# Substitutions in a minibinder against a Bacillus peptide ABC transporter ATP-binding protein

The target was a peptide ABC transporter ATP-binding protein from Bacillus.

Target sequence: MKQKVQYDYLFEDELSKNVINDLGGQFKLIFDDFDKNGYLTIYQNKKELEMFLGNHVTTTELANEFTSDYFSTNKNYKVTYKSKPSLFNYERPRTVTKVKKGLFLVKQNDLILEFKYVPEIDGFRISEITYLK

Starting binder sequence: DRRIIRIIREIIRIIIENRDRKLSEEDRAELNSLNFELYRAATRAADEADERGDYELAAFLLGLLAATSELVKEALRRSNQ

Predicted starting complex, target first:
């Protein structure tokens, strides 16, 4: 029997604080990275941002939905935001609720992030964002 | 961690190889992917260290992640001009 670190065996049953902070925090990092003219500085276009989110942070469907809802490309091919949603802040308290194995809700104020375990990548992705107001 | 070191070396290689030219779409995607893979590896290793009480290692890993991430972001920003 191979000896493994304890939380490897609980990966589907436990959503670590680091995973919550790292994935949830990406949305704030994206909106913090706009310059004074409102242009995104590290992505060349909306598709590049969508691909990053879908490959690393969210499910593919949520990545498409989020970028479509909150971002646009102007006539100079720069990415700007349409509006700024409520964003998860890893420095603030939140409530973590396990709905079932591999599915967690993280609530902060009027924001709920759904974290879903995705077997194909052996890890969690944010699968839904809900605003209670 | 050998995975973490390998990822950092690859990030640095891409940045140095492209210091005098614009990053291709492929290199930009690779830098973003490597930076997030580092993020995952370092946070998992930091979680493991924190769980066993090795708080100095956990802090070191998160600091290493932050420093390397800033290098990637600076390279992407410069290329995006």
């Amino acid at each position: 029997m191979k000896q493994k670190v304890q939380y490897d065996y609980l990966f589907e049953d436990e959503l670590s604080k680091n995973v919550i902070n790292d994935l949830g925090g990406q949305f704030k990092l994206i909106f913090d990275d706009f310059d004074k003219n409102g242009y995104l500085t590290i992505y060349q276009n909306k598709k590049e941002l969508e691909m990053f989110l879908g490959n690393h942070v969210t499910t593919t469907e949520l990545a498409n939905e989020f970028t479509s809802d909150y971002f646009s490309t102007n006539k100079n091919y720069k990415v700007t935001y349409k509006s700024k949603p409520s964003l998860f802040n890893y420095e603030r308290p939140r409530t973590v609720t396990k709905v079932k194995k591999g599915l967690f809700l993280v609530k902060q104020n009027d924001l709920i992030l759904e974290f879903k375990y995705v077997p194909e990548i052996d890890g969690f992705r944010i699968s839904e964002i809900t605003y209670l107001k | 961690d050998r995975r973490i070191i390998r990822i950092i070396r690859e990030i640095i290689r891409i940045i140095i190889e492209n210091r005098d030219r614009k990053l291709s779409e492929e290199d930009r995607a690779e830098l973003n992917s490597l930076n997030f893979e580092l993020y995952r590896a370092a946070t998992r290793a930091a979680d493991e260290a924190d769980e066993r009480g090795d708080y100095e290692l956990a802090a070191f890993l998160l600091g290493l992640l932050a420093a390397t991430s800033e290098l990637v972001k600076e390279a992407l920003r410069r290329s995006n001009q």

All structures and changes in binding described here were computed, not measured.

1. The first candidate changed binder glutamate 25 to threonine and aspartate 50 to lysine, at helix 2 positions with no steady target contact. Predicted affinity improved, and this became the parent, the design on which further substitutions were made. Neither new residue settled against the target, although binder Asn32 gained packing against target Tyr43. The contacts did not show how either substitution might have helped.

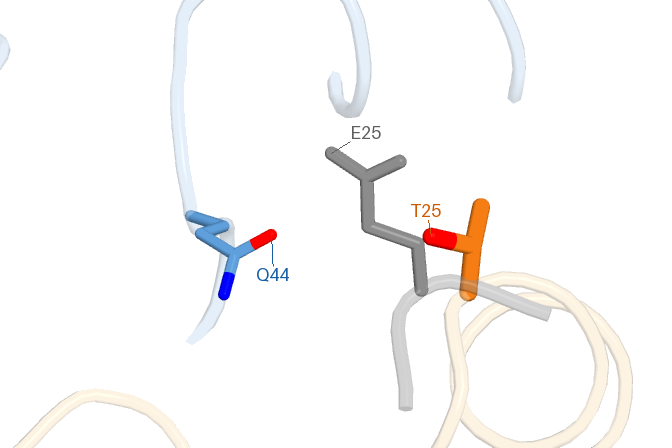
Glutamate 25 to threonine near target Gln44, with the old side chain gray, the new one orange and the target residue blue. Each close-up shows one of several predicted models, with close polar atoms joined by dashes; only those that persist from model to model count as bonds in the text.

2. Serine 33 to aspartate was paired with tyrosine 39 to arginine, both in helix 2. The serine had grazed target His56, and the tyrosine had rested on target Leu29. With these swapped in, the binder was predicted to bind much like the parent, which was kept. Asp33 packed against target His56 and hydrogen-bonded to it, while Arg39 still lay on Leu29. Either both changes mattered little or their effects cancelled.

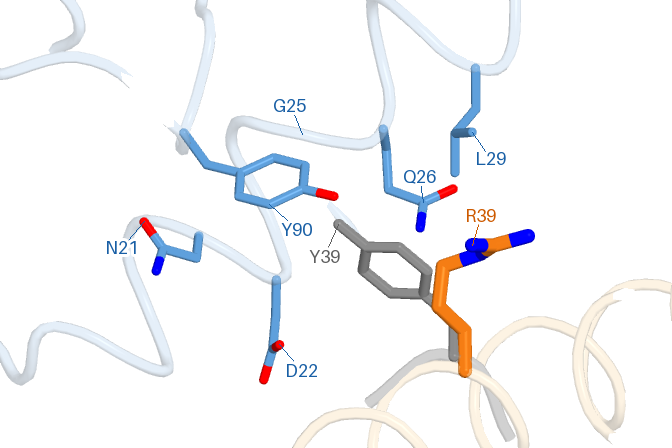
Tyrosine 39 to arginine, with target Asp22, Gln26, Leu29 and Tyr90.

3. Arginine 28 to lysine came with tyrosine 39 to lysine. Arg28, in helix 2, had hydrogen-bonded to the backbone of target Ile42 and formed a salt bridge with target Glu48, while Tyr39 had touched target Leu29. Predicted recognition of the target deteriorated sharply, and the binder could not be placed reliably. Lysine keeps arginine's charge but lacks its broad guanidinium group, which may have been needed to reach both partners, though losing the tyrosine could also have contributed.

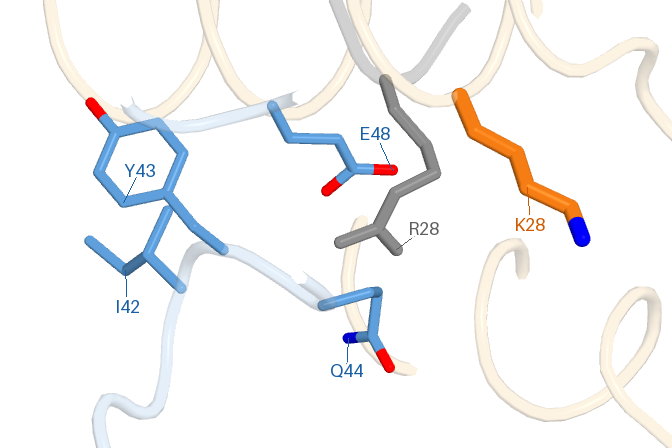
Arginine 28 to lysine, with target Ile42, Tyr43, Gln44 and Glu48.

4. This candidate changed asparagine 32 to valine and asparagine 80 to tyrosine. Asn32, in helix 2, had lain against target Tyr43 and Phe52; Asn80, in helix 3, had hydrogen-bonded to the target's Thr41 backbone and touched its Gln44. Carrying both, the binder made a far weaker predicted interaction than the parent. No dependable binding arrangement emerged. Valine sits poorly in helices and tyrosine could have been too large to keep the backbone bond, so either might have been responsible.

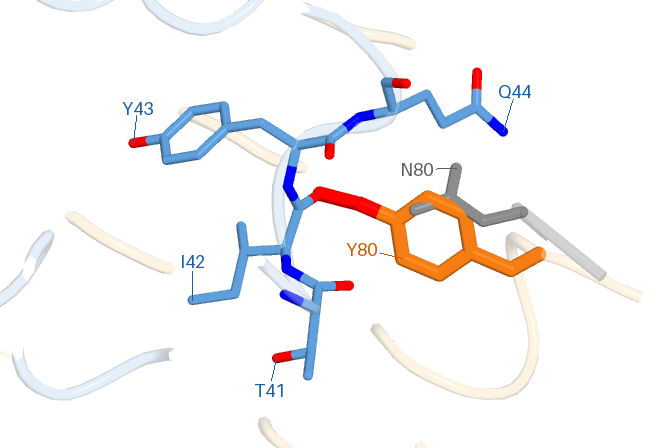
Asparagine 80 to tyrosine, with target Thr41, Ile42, Tyr43 and Gln44.

5. Arginine 28 to glutamine was combined with leucine 76 to isoleucine. Both old residues had engaged target Ile42, the arginine by a hydrogen bond and the leucine by packing from helix 3. The main point was that the pair greatly weakened the modelled interaction, leaving the binder's position uncertain. Neutral glutamine could not have kept the salt bridge to target Glu48, though its effect was not separated from that of the differently branched isoleucine.

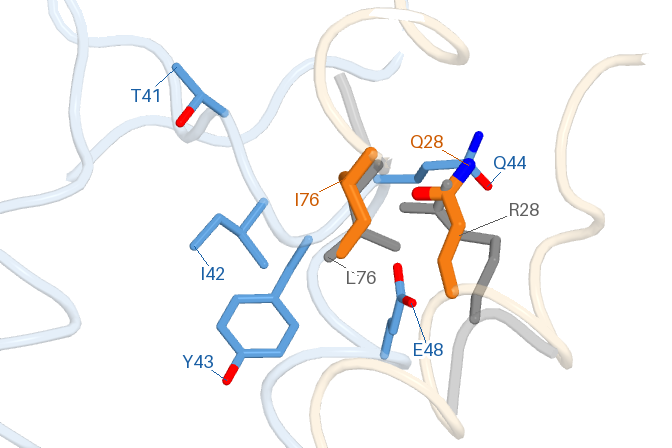
Arginine 28 to glutamine and leucine 76 to isoleucine, with target Ile42, Gln44 and Glu48.

6. Tyrosine 39 to asparagine, over target Leu29, accompanied arginine 77 to tyrosine in helix 3. Arg77 had formed a salt bridge with target Asp33, hydrogen-bonded to target Thr41, and packed against Thr41 and Ile42. For this variant, the interface was predicted to bind worse. Asn39 hardly reached Leu29, and Tyr77 kept only the Thr41 packing. Binder Lys73 took over the salt bridge, and binder Asn80 gained hydrogen bonds to target Leu40 and Lys78, apparently without making up the loss.

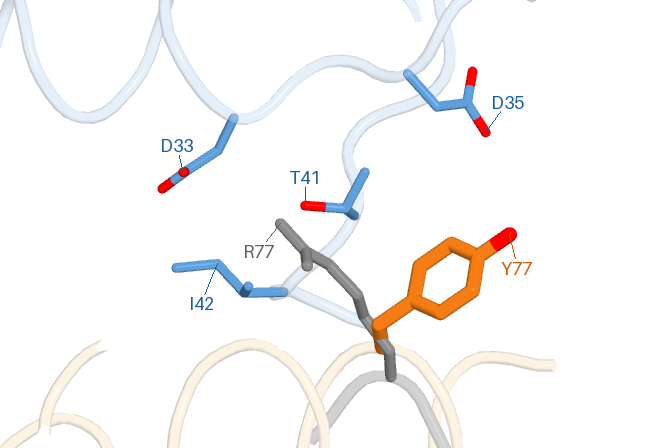
Arginine 77 to tyrosine, with target Asp33, Asp35, Thr41 and Ile42.

7. Tyrosine 39 to methionine and arginine 77 to aspartate again replaced the partners of target Leu29 and Asp33. Predicted affinity was severely compromised, and no trustworthy complex was obtained. A carboxylate facing target Asp33 would turn attraction into repulsion, a plausible reason for a larger loss than with neutral tyrosine there, although the methionine's share was unknown.

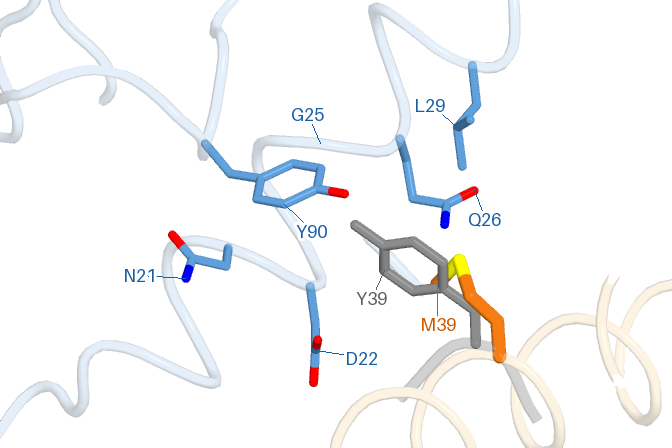
Tyrosine 39 to methionine, with target Asp22, Gln26, Leu29 and Tyr90.

8. Next came tyrosine 39 to phenylalanine and, in helix 3, lysine 73 to arginine. The old side chains had leaned on target Leu29 and Ile42, respectively. The candidate ended up a weaker predicted binder than the parent. Both contacts survived, with Phe39 adding target Asp22 and Tyr90, and Arg73 adding target Asp33. The contacts therefore did not explain the loss.

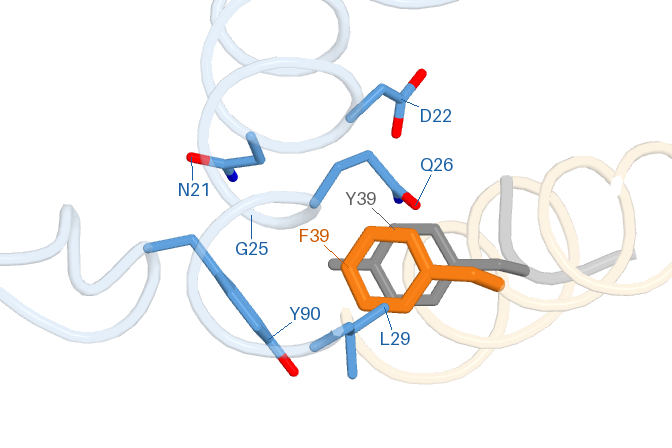
Tyrosine 39 to phenylalanine, with target Asp22, Leu29 and Tyr90.

9. Phenylalanine 36 to threonine and arginine 40 to lysine altered the middle of helix 2. Phe36 had nestled among target Gln26, Phe52 and His56, and Arg40 had formed a salt bridge with target Asp22. Once both were made, modelled recognition fell steeply, with no well-defined placement. Threonine was probably too small to fill the ring's space, and lysine may have reached Asp22 less well.

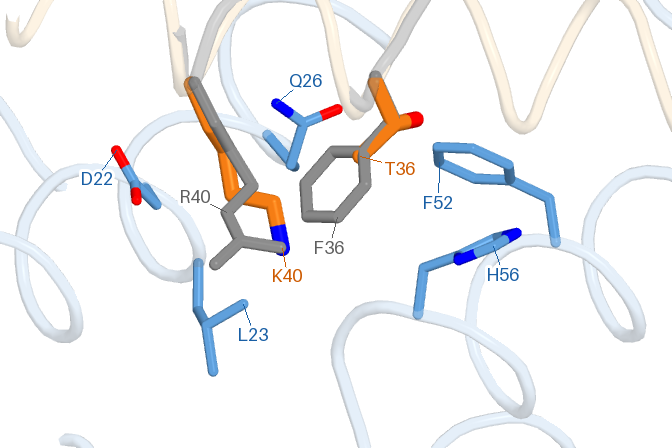
Phenylalanine 36 to threonine and arginine 40 to lysine, laid onto the parent's pose, with target Asp22, Gln26, Phe52 and His56.

10. Asparagine 32 to histidine was made alone, where the amide had touched target Tyr43 and Phe52. Carrying it, the binder formed a far stronger predicted interaction and became the parent. His32 kept those contacts, packed against target Ile42 and Glu48, and hydrogen-bonded to Glu48 and the Ile42 backbone. Binder Arg28 also gained contact with target Gln44. The imidazole probably suited this partly aromatic, partly polar site by combining a flat ring with hydrogen-bonding nitrogens.

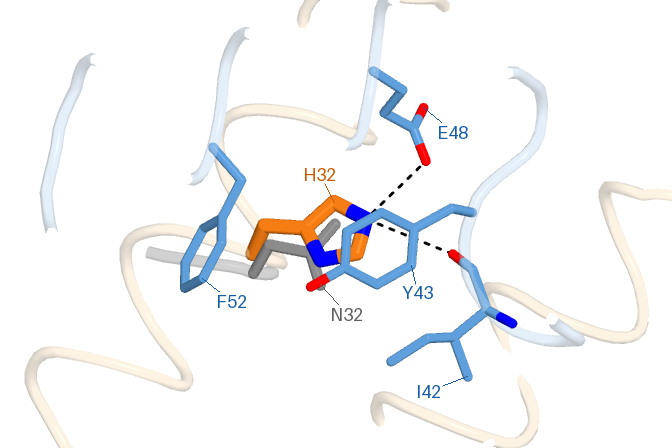
Asparagine 32 to histidine, with target Ile42, Tyr43, Glu48 and Phe52.

11. Aspartate 1 to methionine changed the binder's amino terminus, which had no lasting target contact. The substitution essentially left the predicted interaction alone and was not carried forward. Methionine found no steady partner either, presumably lying too far from the interface to matter.

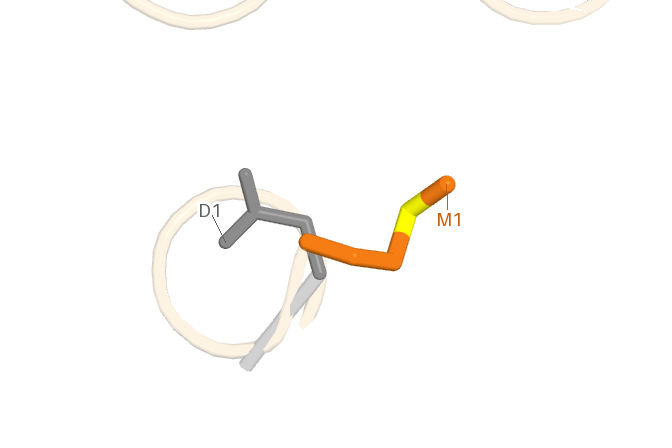
Aspartate 1 to methionine, with no target residue near enough to draw.

12. Leucine 76 to lysine was paired with arginine 77 to proline. Both old residues had packed against target Ile42, and the arginine had also held target Asp33 and Thr41. For this variant, computed binding was far worse, and the interface could not be modelled with confidence. Proline would remove the salt bridge and probably distort helix 3, while lysine would put a charge into a hydrophobic contact.

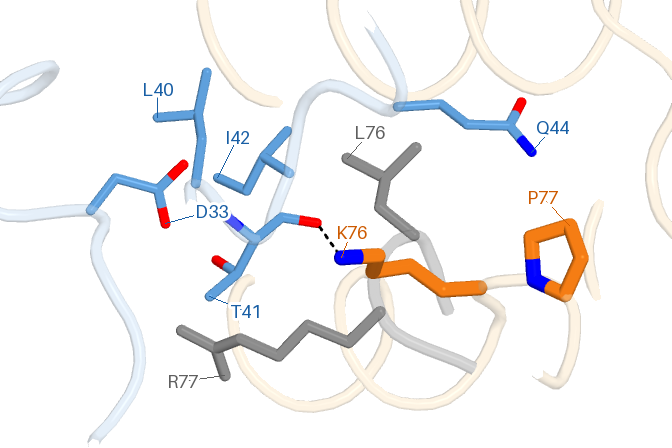
Leucine 76 to lysine and arginine 77 to proline, with target Asp33, Thr41 and Ile42.

13. Arginine 28 to glutamine was now made alone, replacing the side chain that spanned target Ile42, Gln44 and Glu48. Predicted affinity dropped heavily, and the binder had no reliable position. This isolated the effect of losing Arg28: even with His32 present, a shorter, neutral side chain apparently could not stand in.

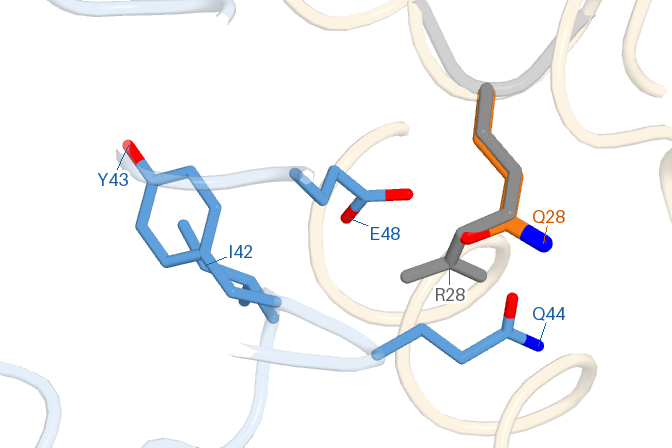
Arginine 28 to glutamine, laid onto the parent's pose, with target Ile42, Gln44 and Glu48.

14. Glutamate 37 to phenylalanine came with threonine 43 to arginine, both in helix 2. Glu37 had only brushed target His56, and Thr43 had lacked a steady partner. Swapping these in gave a stronger predicted binder, which became the parent. Phe37 packed against His56. Arg43 formed a salt bridge with target Asp22, hydrogen-bonded to the target's Asn18 backbone and lay against its Asn21 and Tyr90. Binder Arg40 gave up its own bridge to Asp22, while binder Phe36 and Tyr39 gained packing against target Leu23 and Leu29, respectively. The broader interface probably helped, but neither substitution could be credited alone.

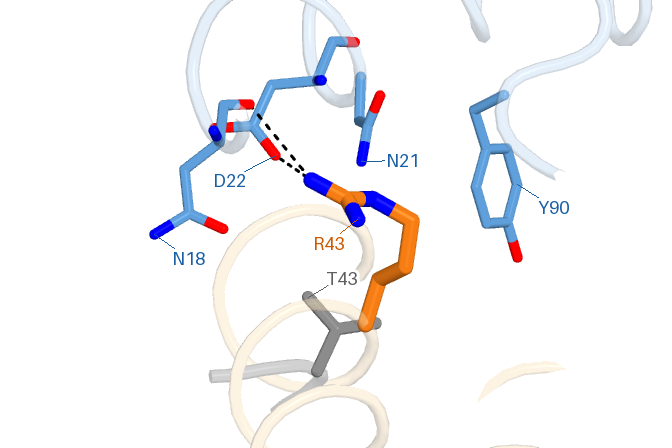
Threonine 43 to arginine, with target Asn18, Asn21, Asp22 and Tyr90.

15. Histidine 32 to lysine and arginine 43 to lysine replaced the ring hydrogen-bonded to target Glu48 and the guanidinium paired with target Asp22. With both, the modelled interaction was far weaker than the parent's. The binder shifted: Lys32 touched target Ile42 and paired with target Asp33, binder Arg77 lost its bridge to that aspartate, and Lys43 held nothing steadily. Binder Phe36 and Tyr39 also lost some packing. Positive charge alone seemed a poor replacement for shape and hydrogen-bonding geometry.

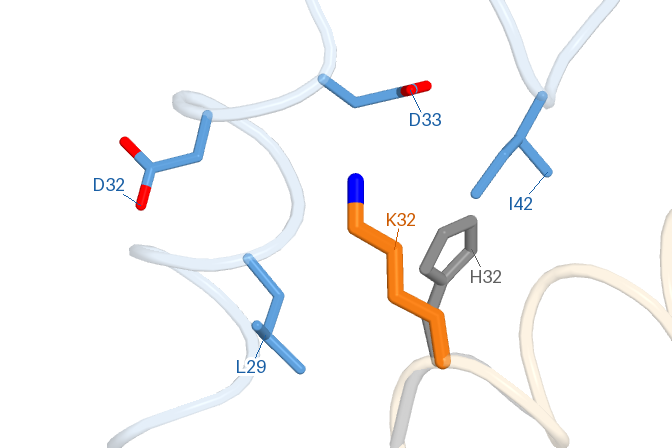
Histidine 32 to lysine, with the parent laid onto the new pose beside target Leu29, Asp32, Asp33 and Ile42.

16. Arginine 28 to leucine put a hydrophobic side chain where the arginine had bonded to target Glu48 and the Ile42 backbone. Carrying it, the binder was expected to interact far more weakly than the parent. No convincing complex emerged, probably because leucine's side chain could supply neither polar bond.

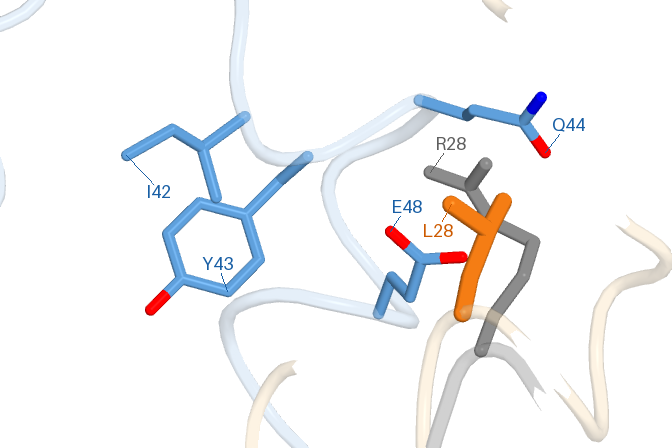
Arginine 28 to leucine, with target Ile42, Tyr43, Gln44 and Glu48.

17. Arginine 28 to glutamate reversed the charge of the residue paired with target Glu48. The upshot was a greatly weakened predicted interaction, with the binder's placement unresolved. Glutamate would be expected to repel Glu48 and could not donate a hydrogen bond to the target backbone.

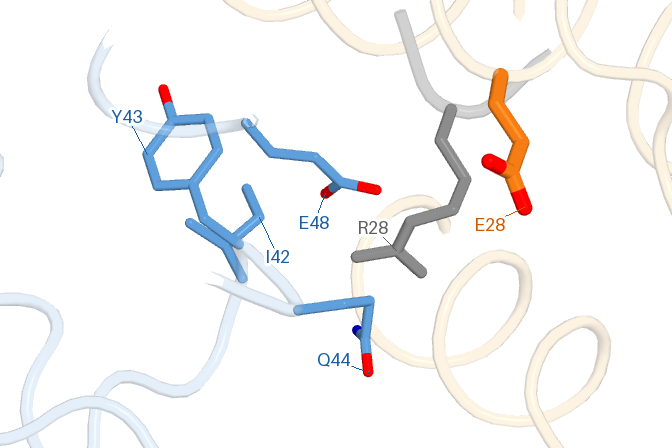
Arginine 28 to glutamate, with target Ile42, Tyr43, Gln44 and Glu48.

18. Arginine 28 to proline was combined with aspartate 47 to serine, further along helix 2. Arg28 had engaged target Ile42, Gln44 and Glu48, whereas Asp47 had merely skimmed target Asn21. This interface was predicted to bind far worse and had no dependable geometry. Given the other results at position 28, the helix-breaking proline was the likelier cause, although the serine was not tested alone.

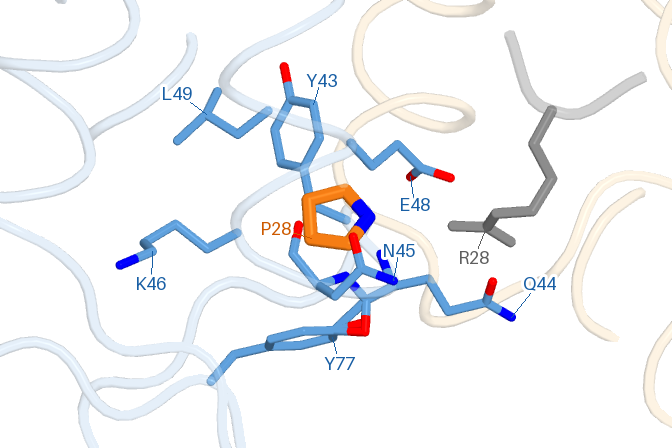
Arginine 28 to proline, laid onto the parent's pose, with target Tyr43, Gln44 and Glu48.

19. Serine 33 to leucine accompanied arginine 43 to histidine. In this parent, Ser33 had hydrogen-bonded to target His56, and Arg43 had reached target Asn18, Asn21, Asp22 and Tyr90. Predicted affinity was badly compromised. Leu33 touched His56 without a hydrogen bond, binder Phe37 lost its packing there, and His43 only grazed Tyr90. Helix 3 also lost some packing, although its Lys73 gained a salt bridge with target Asp33. Histidine was probably too short to replace arginine, and leucine may have crowded Phe37.

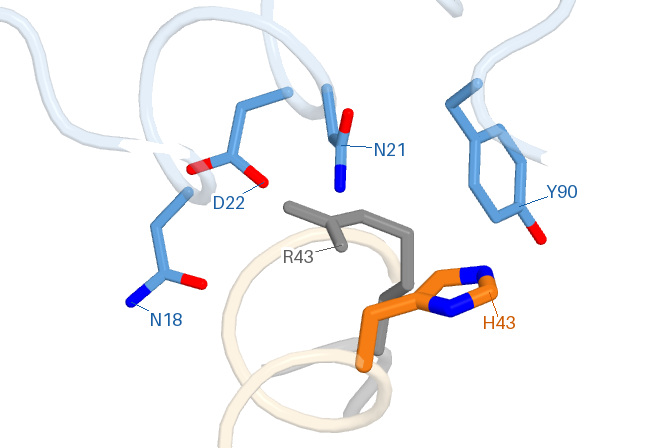
Arginine 43 to histidine, with target Asn18, Asn21, Asp22 and Tyr90.

The best design was candidate 14, which had a confidently modelled interface and was predicted to bind far better than the start. It carried glutamate 25 to threonine, asparagine 32 to histidine, glutamate 37 to phenylalanine, threonine 43 to arginine and aspartate 50 to lysine.

Final binder sequence: DRRIIRIIREIIRIIIENRDRKLSTEDRAELHSLNFFLYRAARRAADEAKERGDYELAAFLLGLLAATSELVKEALRRSNQ

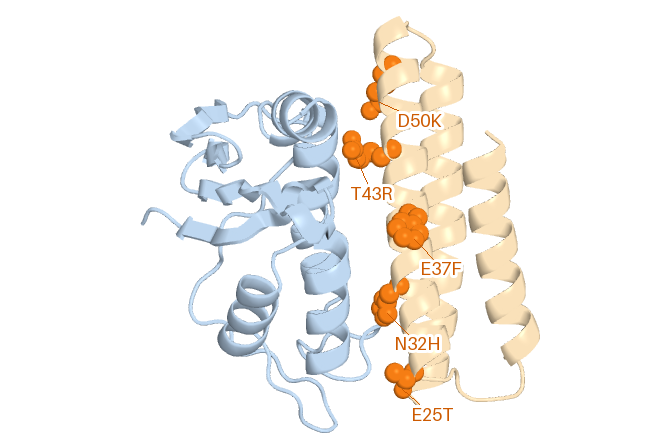
The final complex, with the target pale blue, the binder pale orange and the side chains that differ from the start as orange spheres.

The predictions most clearly favored arginine at binder position 28 and histidine at 32, both facing target Ile42 and Glu48 and both supported by single substitutions. Evidence elsewhere came from paired changes. Along helix 2, it favored aromatic rings at 36 and 37 and a small polar residue at 33 around target His56, tyrosine at 39 over target Leu29 (though arginine appeared tolerable), and arginines at 40 and 43 beside target Asp22. On helix 3, it favored lysine at 73 and leucine at 76 against target Ile42, arginine at 77 for target Asp33, and asparagine at 80 for the target's Thr41 backbone. The predictions disfavored designs that exchanged interface arginines for lysine, put acids opposite target Glu48 or Asp33, shrank binder Phe36, or introduced proline into the contacting helices.